Scientist: Which surface of the target does the binder cover?

Colleague: A patch of strands and neighboring loops on a winged helix-turn-helix domain-containing protein from Halomonadaceae. The binder, a nanobody, meets it with all three CDR loops and a little framework. Every structure and binding effect here is a computed prediction, with no experimental measurement behind it.

Scientist: The target sequence is MTINSTDSASQRIRILARLKRGPVTTLELLQEENILRPGARICELREKGHDIRTHLQDVIDPWGRKHSRVALYYLPTGTNSTKGGV

The starting nanobody, numbered straight along its chain, is QVQLVESGGGLVQAGGSLRLSCAASRRLGDIFAMAWFRQAPGKEREFVAKILLEYNYPTYGDSVKGRFTISRDKGKNTVYLQMDSLKPEDTAVYYCAAGDDDSSNNYEEDFEYWGQGTQVTVSS

Computed backbone of the complex, before any changes:
Amino acid sequence: MTINSTDSASQRIRILARLKRGPVTTLELLQEENILRPGARICELREKGHDIRTHLQDVIDPWGRKHSRVALYYLPTGTNSTKGGV
Amino acid sequence: QVQLVESGGGLVQAGGSLRLSCAASRRLGDIFAMAWFRQAPGKEREFVAKILLEYNYPTYGDSVKGRFTISRDKGKNTVYLQMDSLKPEDTAVYYCAAGDDDSSNNYEEDFEYWGQGTQVTVSS
Repeated sequence: MTINSTDSASQRIRILARLKRGPVTTLELLQEENILRPGARICELREKGHDIRTHLQDVIDPWGRKHSRVALYYLPTGTNSTKGGV
Repeated sequence: QVQLVESGGGLVQAGGSLRLSCAASRRLGDIFAMAWFRQAPGKEREFVAKILLEYNYPTYGDSVKGRFTISRDKGKNTVYLQMDSLKPEDTAVYYCAAGDDDSSNNYEEDFEYWGQGTQVTVSS
């Protein structure tokens, strides 16, 4: 499978911007940011030096359906590094 | 070591409201998440709600979403559960729980510290 590298860079920028506003789930990244493979984008951002943490939890979507062990991504508080790229 | 003390339980008519409080004996900065669970007689302990304290980020169980609100007091070591539109099936002992790190998921075994519980009874 081939992933367009230009599209991936744009997605990484949007994910970082969203994370600065607070925690965000994989479901929210798909639904609100139209990012189909958020785990891959998070892995890439971590490789670039961003300290993005994962919290696993059950969530209920807007239609009332339960999703088990959904990743919630967040930036630890007190971390304000600008060294990482996209 | 964290001590948790619940309060605010009681008897209320269906359709009514109650507000539970959970006070923690330790600084909230050392606590990643606080949660409410409940247990009705003869049933397993059920996840009700959780809040990631530093992020003020709530998560709710299926049976209470839209009716219950978890919140924290910014200036105190206290978490609240506002319970609205109460039903007889909400009758249970409600337990406050706390977890130290991001392993604090939505399951009973994910939390290290527990309160004694407070009884909520909703009459028809």

Each mutant is built on the best design so far, the incumbent, and compared with it. What does Y55R+D102Y do?

Colleague: In CDR2, Tyr55 rests against the target's Pro23, Tyr74 and Thr77 and hydrogen-bonds to the Leu75 and Thr77 backbone. In CDR3, Asp102 bonds to the target's Tyr74 and, through its own backbone, His55. The mutant is predicted to diminish binding and has no reliable pose. A charged arginine may suit the ring-lined patch poorly, or tyrosine may crowd position 102.

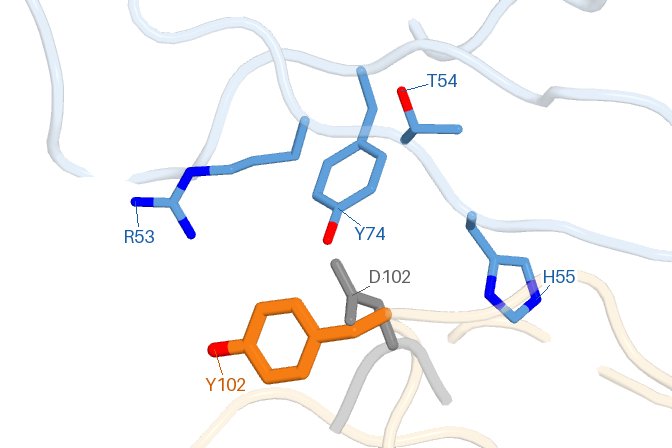
D102Y overlaid on the incumbent's pose near target Arg53, Thr54, His55 and Tyr74, with the old side chain gray, the new orange and target residues blue. These views use one predicted model apiece and draw its polar contacts as dashes; the text counts only contacts that most of the models share.

Scientist: And D102T+Y107E?

Colleague: This pairs Asp102 with another CDR3 residue, Tyr107, which packs against and hydrogen-bonds to the target's Asp58. Predicted binding diminishes, and the placement is uncertain. Glutamate could be repelled by Asp58, although the shorter reach of threonine may also matter.

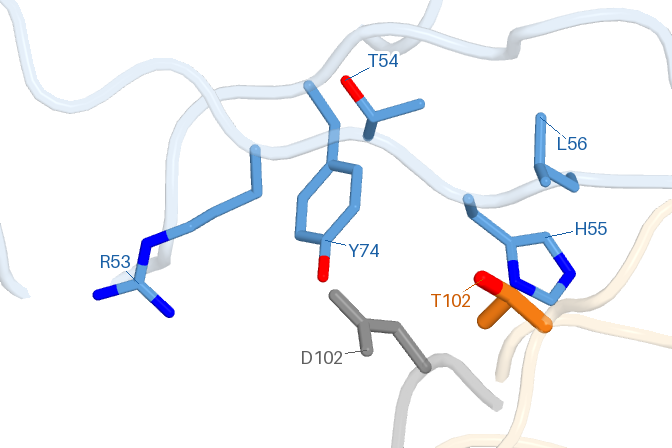
D102T overlaid on the incumbent's pose near target Arg53, His55 and Tyr74.

Scientist: What about S104K+Y107R?

Colleague: The backbone of Ser104, in CDR3, bonds to the target's His55, while Tyr107 meets Asp58. These two positive charges are predicted to diminish binding, with no dependable pose. Offering Asp58 an opposite charge is apparently not enough in this pair. The starting design remains the incumbent.

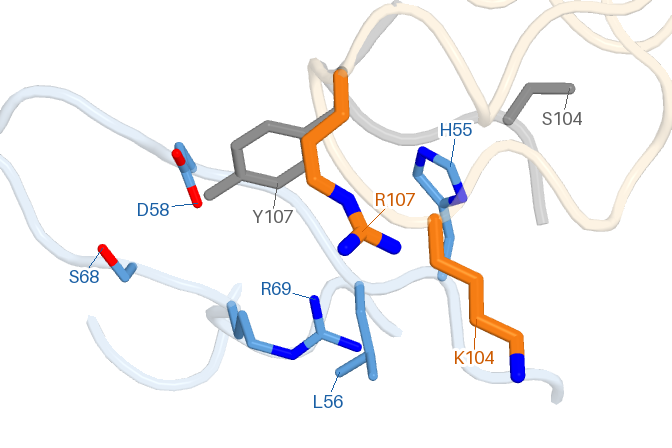
S104K and Y107R overlaid on the incumbent's pose near target His55, Asp58 and Arg69.

Scientist: How does N105Y+N106K fare?

Colleague: Further along CDR3, Asn105 lies against the target's Gln57, and Asn106 bonds to the Asp58 backbone. The prediction is diminished binding and an unsettled complex. Two larger side chains might disturb how the loop follows the target's strand.

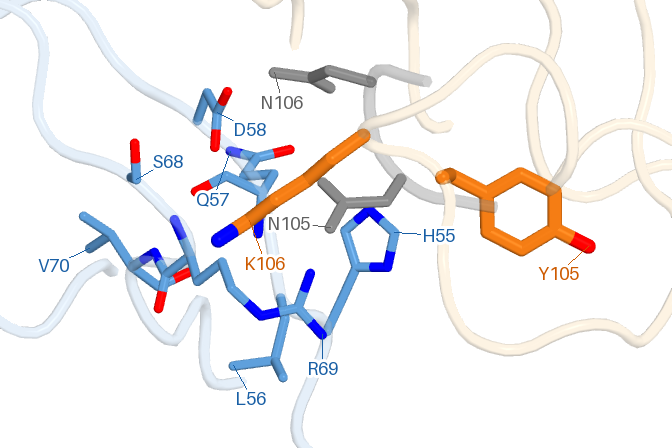
N105Y and N106K overlaid on the incumbent's pose near target Gln57, Asp58 and Arg69.

Scientist: What happens with S103R+S104M?

Colleague: Ser103, also in CDR3, has no lasting target contact, and Ser104 has its backbone bond to His55. The pair is predicted to boost binding and becomes the incumbent. Arg103 finds no steady partner, and Met104 only grazes the target's His55 and Leu56. Nearby, Asn105 gains a hydrogen bond to the target's Asp58, while Tyr107 stops packing there. The loop may settle differently, but neither mutation can be credited alone.

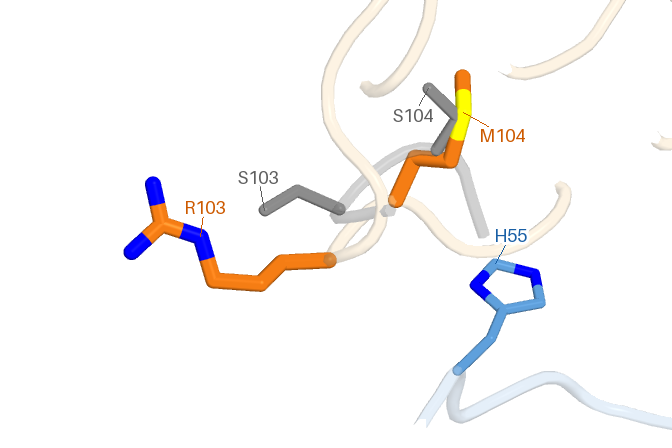
S103R and S104M beside target His55.

Scientist: Then L52F+N106G?

Colleague: Leu52 in CDR2 packs against the target's His55, and Asn106 holds the Asp58 backbone. This mutant is predicted to diminish binding sharply and cannot be placed with confidence. Phenylalanine may be too bulky beside the histidine, while glycine removes a polar side chain and could loosen CDR3.

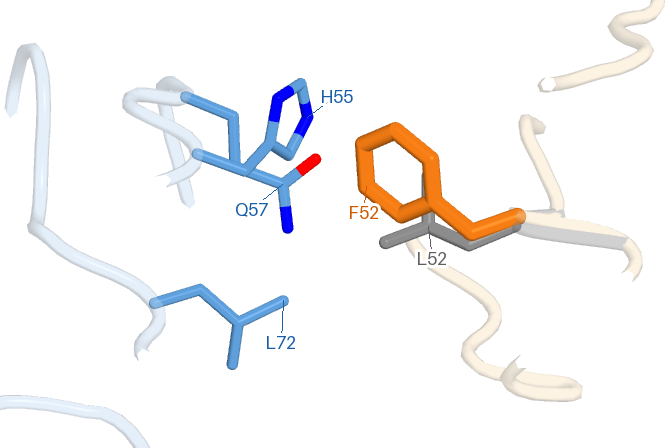
L52F overlaid on the incumbent's pose near target His55, Gln57 and Leu72.

Scientist: What of Y55F+F111Y?

Colleague: The binder's Tyr55 now touches the target's Pro23, Tyr74, Pro76 and Thr77 and bonds to the Thr77 backbone. Phe111 in CDR3 has no regular target contact. Predicted binding diminishes greatly, without a trustworthy pose. One ring loses a hydroxyl and the other gains one, and the contacts do not tell which matters.

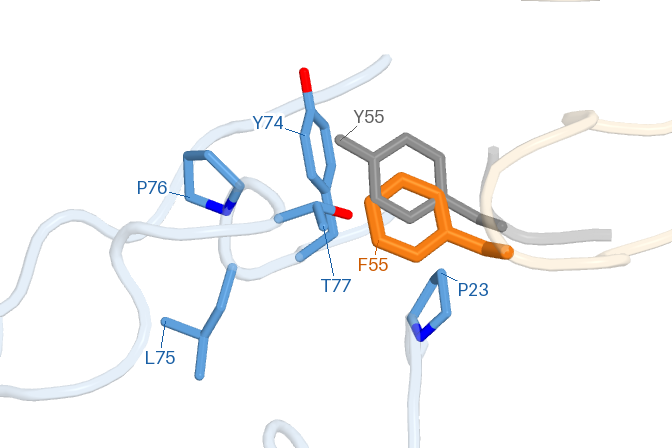
Y55F beside target Pro23, Tyr74, Leu75, Pro76 and Thr77.

Scientist: And F32Y by itself?

Colleague: Phe32 in CDR1 sits against the rings of the target's His55 and Tyr74. Adding one hydroxyl is predicted to diminish binding steeply, leaving the pose in doubt. Here the effect belongs to a single mutation. The site may lack room for the hydroxyl, or a partner to replace the water it would shed.

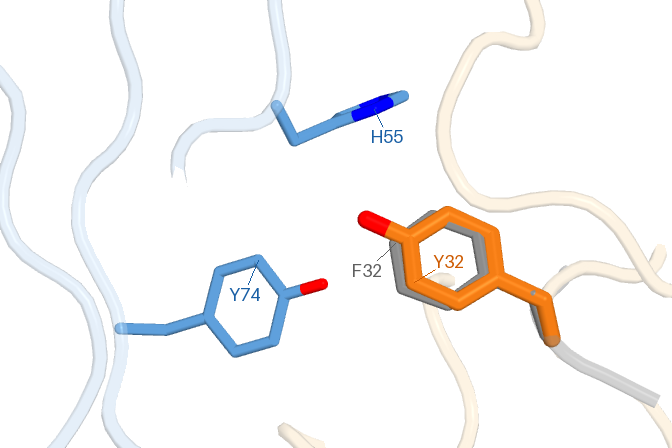
F32Y overlaid on the incumbent's pose near target His55 and Tyr74.

Scientist: What does E112D do?

Colleague: Glu112, late in CDR3, makes no sustained contact with the target. Shortening it is predicted to leave binding about the same, so the incumbent stays. Asp112 also touches nothing steadily, though the binder's Glu54 stops packing on the target's Thr77. Keeping the charge away from the interface probably changes little.

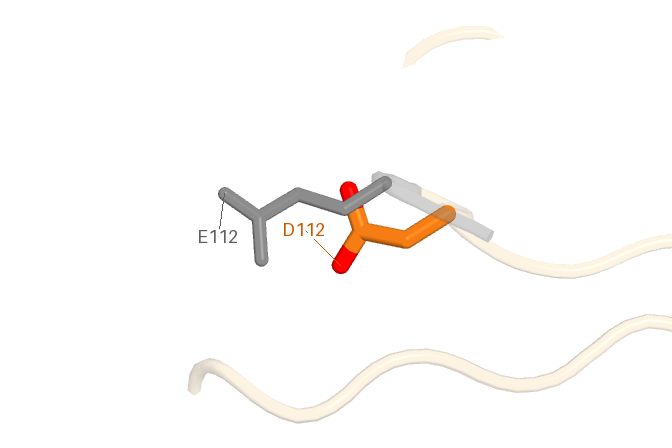
E112D, with no target residue close enough to draw.

Scientist: How about T59S+N106G?

Colleague: Thr59 in CDR2 both packs on and hydrogen-bonds to the target's Gln57, and Asn106 bonds to the Asp58 backbone. Binding is predicted to diminish greatly, and no convincing pose emerges. Serine keeps the hydroxyl but gives up a methyl group that may help packing. N106G also appears in the earlier pair with L52F, so it could account for both losses.

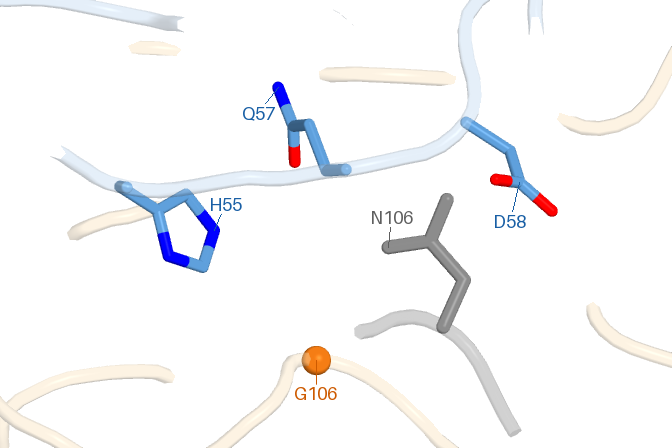
N106G overlaid on the incumbent's pose near target His55, Gln57 and Asp58.

Scientist: And Y55N+T59S?

Colleague: Both are in CDR2, with Tyr55 across the target's Pro23 and Tyr74 patch and Thr59 at Gln57. The mutant is predicted to diminish binding markedly, and its position is unresolved. Polar asparagine may cover those rings poorly, but T59S prevents a clean attribution.

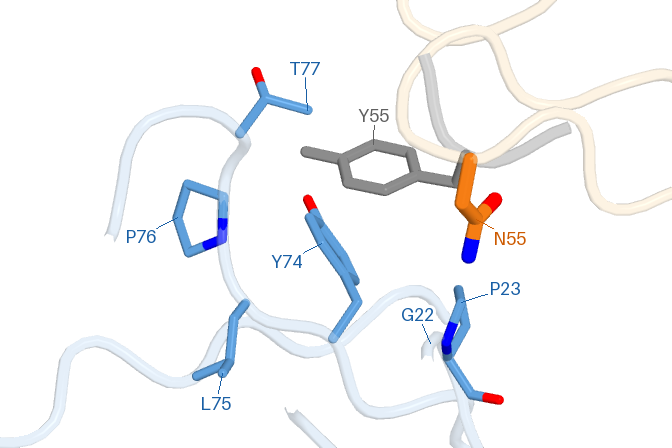
Y55N overlaid on the incumbent's pose near target Pro23, Tyr74 and Thr77.

Scientist: What comes of F32W+T59L?

Colleague: Phe32 contacts the target's His55 and Tyr74, and Thr59 contacts Gln57. Enlarging both is predicted to diminish binding severely, with no credible pose. Tryptophan might overfill its site, and leucine has no side-chain group that can hydrogen-bond to the glutamine.

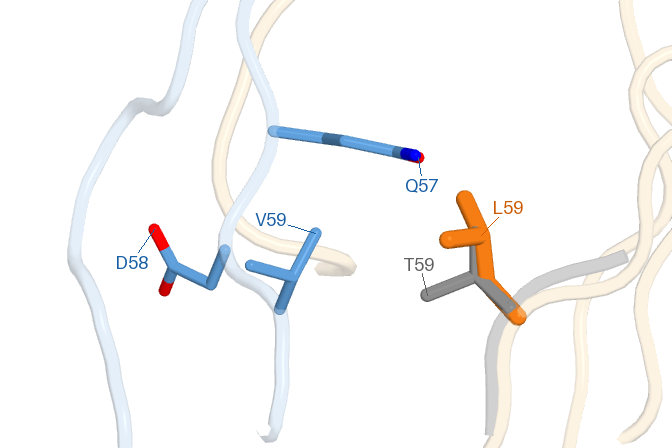
T59L overlaid on the incumbent's pose near target Gln57, Asp58 and Val59.

Scientist: And F32T+N105K?

Colleague: Phe32 has the same two ring partners, while Asn105 packs on the target's Gln57 and bonds to both the backbone and side chain of Asp58. Predicted binding is greatly diminished and the arrangement unclear. Threonine may leave a gap where the ring sits, and lysine may not reproduce the asparagine's bonding geometry.

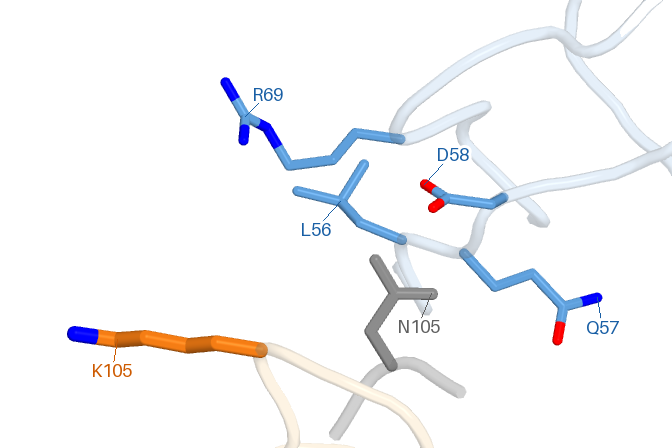
N105K overlaid on the incumbent's pose near target Gln57, Asp58 and Arg69.

Scientist: What about Y55F+R103Y?

Colleague: Tyr55 spans the target's Pro23, Tyr74, Pro76 and Thr77, whereas Arg103 has no steady partner. The pair is predicted to diminish binding substantially, and its pose is unreliable. Both mutants carrying Y55F lose, which casts suspicion on phenylalanine here, though each also changes CDR3.

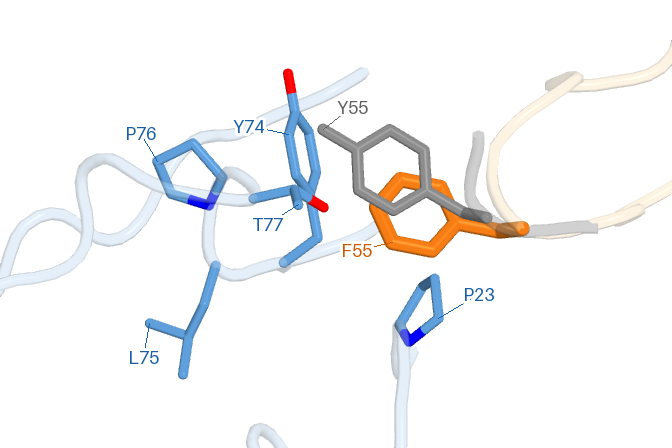
Y55F beside target Pro23, Tyr74, Leu75, Pro76 and Thr77.

Scientist: How does K50S+D102T turn out?

Colleague: Lys50 in CDR2 hydrogen-bonds to the target's His55 and Gln57, and Asp102 bonds to His55 and Tyr74. The predictions show strongly diminished binding and no well-defined complex. Serine is probably too short to bridge the lysine's partners, and threonine removes a carboxylate from the same region.

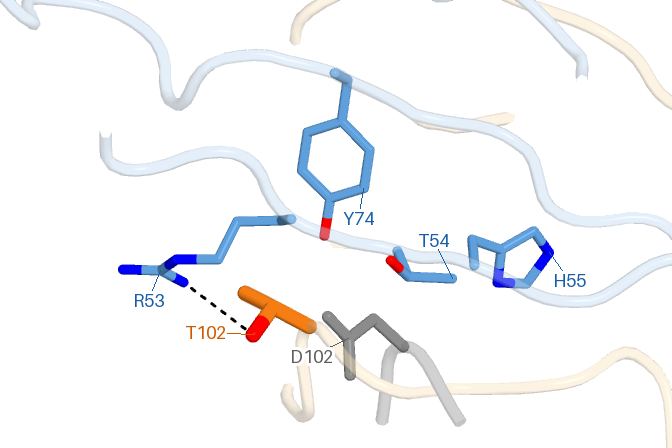
D102T beside target Arg53, Thr54, His55 and Tyr74.

Scientist: And N106Q alone?

Colleague: Asn106 bonds to the backbone of the target's Asp58. Glutamine is predicted to diminish binding, and the placement is doubtful. It keeps the amide but adds one carbon, which may put that group out of position in this incumbent.

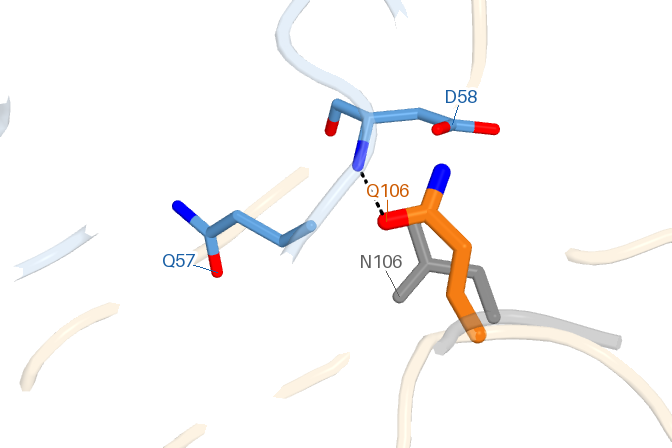
N106Q beside target Gln57 and Asp58.

Scientist: What happens with D102E+N106D?

Colleague: Asp102 reaches the target's His55 and Tyr74, and Asn106 the Asp58 backbone. Together these mutations are predicted to diminish binding greatly, with no secure pose. Aspartate at 106 loses the amide's hydrogen-bond donor and brings negative charge near Asp58, while glutamate may overreach at 102. The S103R+S104M design is still the incumbent.

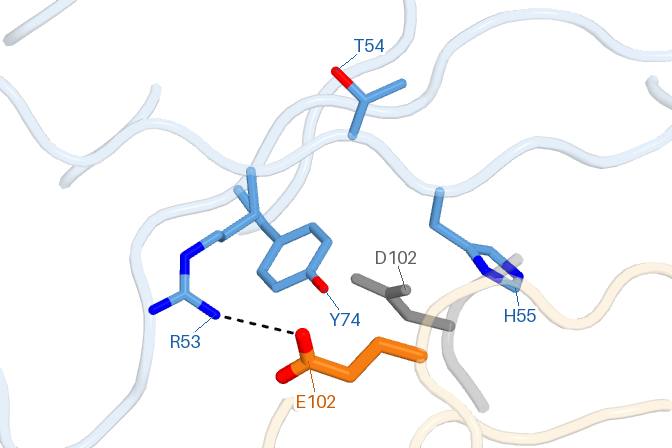
D102E beside target Arg53, Thr54, His55 and Tyr74.

Scientist: What of G29S+Y55V?

Colleague: Gly29 in CDR1 has no lasting target contact. Tyr55 covers the target's Pro23, Tyr74, Pro76 and Thr77 and bonds to the Thr77 backbone. This pair is predicted to boost binding greatly and becomes the incumbent. Ser29 makes no steady contact either, while Val55 keeps the packing on Pro23 and Tyr74. The binder's Glu54 now packs on Pro76 and gains backbone-mediated hydrogen bonds with Thr77. In exchange, Phe32 and Asp102 lose their contacts with the target's Tyr74, and framework Lys65 stops packing on the target's Ile60.

Compact, nonpolar valine may cover the rings while letting Glu54 approach the target's loop, a combination that arginine, phenylalanine and asparagine would not offer. Ser29 could also help by restraining CDR1, so the credit stays with the pair.

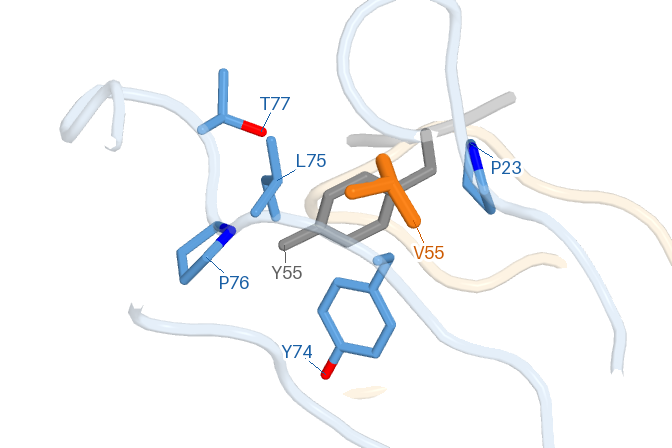
Y55V beside target Pro23, Tyr74, Leu75, Pro76 and Thr77.

Scientist: And N106Q on this incumbent?

Colleague: Asn106 still bonds to the backbone of the target's Asp58. This time the mutation is predicted to boost binding, and it is kept. Gln106 preserves that bond and adds packing against Gln57 and Asp58. The binder's Asp102 now bonds to the target's His55 through its side chain instead of its backbone, and the Arg103 backbone bonds there too. Met104 gains packing on Gln57, while Thr59 and Asn105 lose theirs. The same mutation loses without G29S+Y55V, so that pair may shift the fit enough to make the longer amide useful.

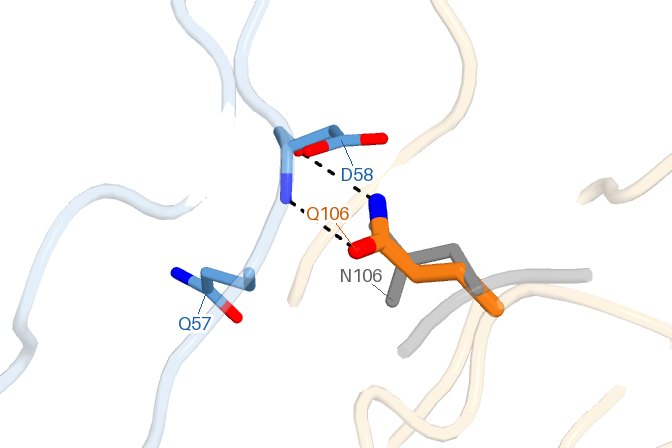
N106Q beside target Gln57 and Asp58.

Scientist: Which design is best overall?

Colleague: The one carrying G29S+Y55V+S103R+S104M+N106Q. It is predicted to bind far better than the start, with a confidently modeled interface. Its sequence is QVQLVESGGGLVQAGGSLRLSCAASRRLSDIFAMAWFRQAPGKEREFVAKILLEVNYPTYGDSVKGRFTISRDKGKNTVYLQMDSLKPEDTAVYYCAAGDDDRMNQYEEDFEYWGQGTQVTVSS

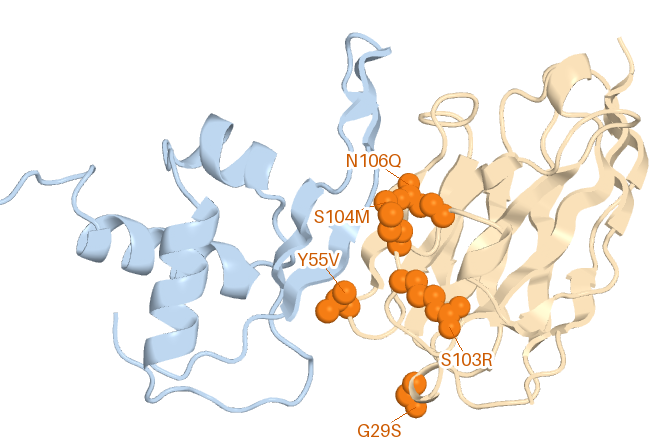
The whole final complex, with the target pale blue, the binder pale orange and side chains that differ from the start as orange spheres.

Scientist: So what does this target want from a binder?

Colleague: The predictions favor surrounding the target's His55 with nonpolar packing from Phe32 and Leu52 and hydrogen bonds from Lys50, Asp102 and the backbone of Arg103 and Met104. Along the target's Gln57 and Asp58, they favor hydrogen-bonding side chains at Lys50, Thr59, Gln106 and Tyr107, with Met104 and Gln106 adding packing.

At the target's Pro23 and Tyr74, they favor a compact nonpolar residue, Val55, seen only together with Ser29, and Glu54 alongside at Pro76 and Thr77. The binder's Tyr57 covers the target's Pro23 and Leu72, and framework Asp62 and Lys65 meet Ile60, although those three binder positions are never varied.

The clearest thing to avoid is a hydroxyl on Phe32. Evidence from pairs also argues against resizing Phe32, Thr59 or Asp102, shortening Lys50, enlarging Leu52, putting glycine or a charge at 106, or putting a charge at 107. Glutamine at 106 is favored only once G29S+Y55V is in place.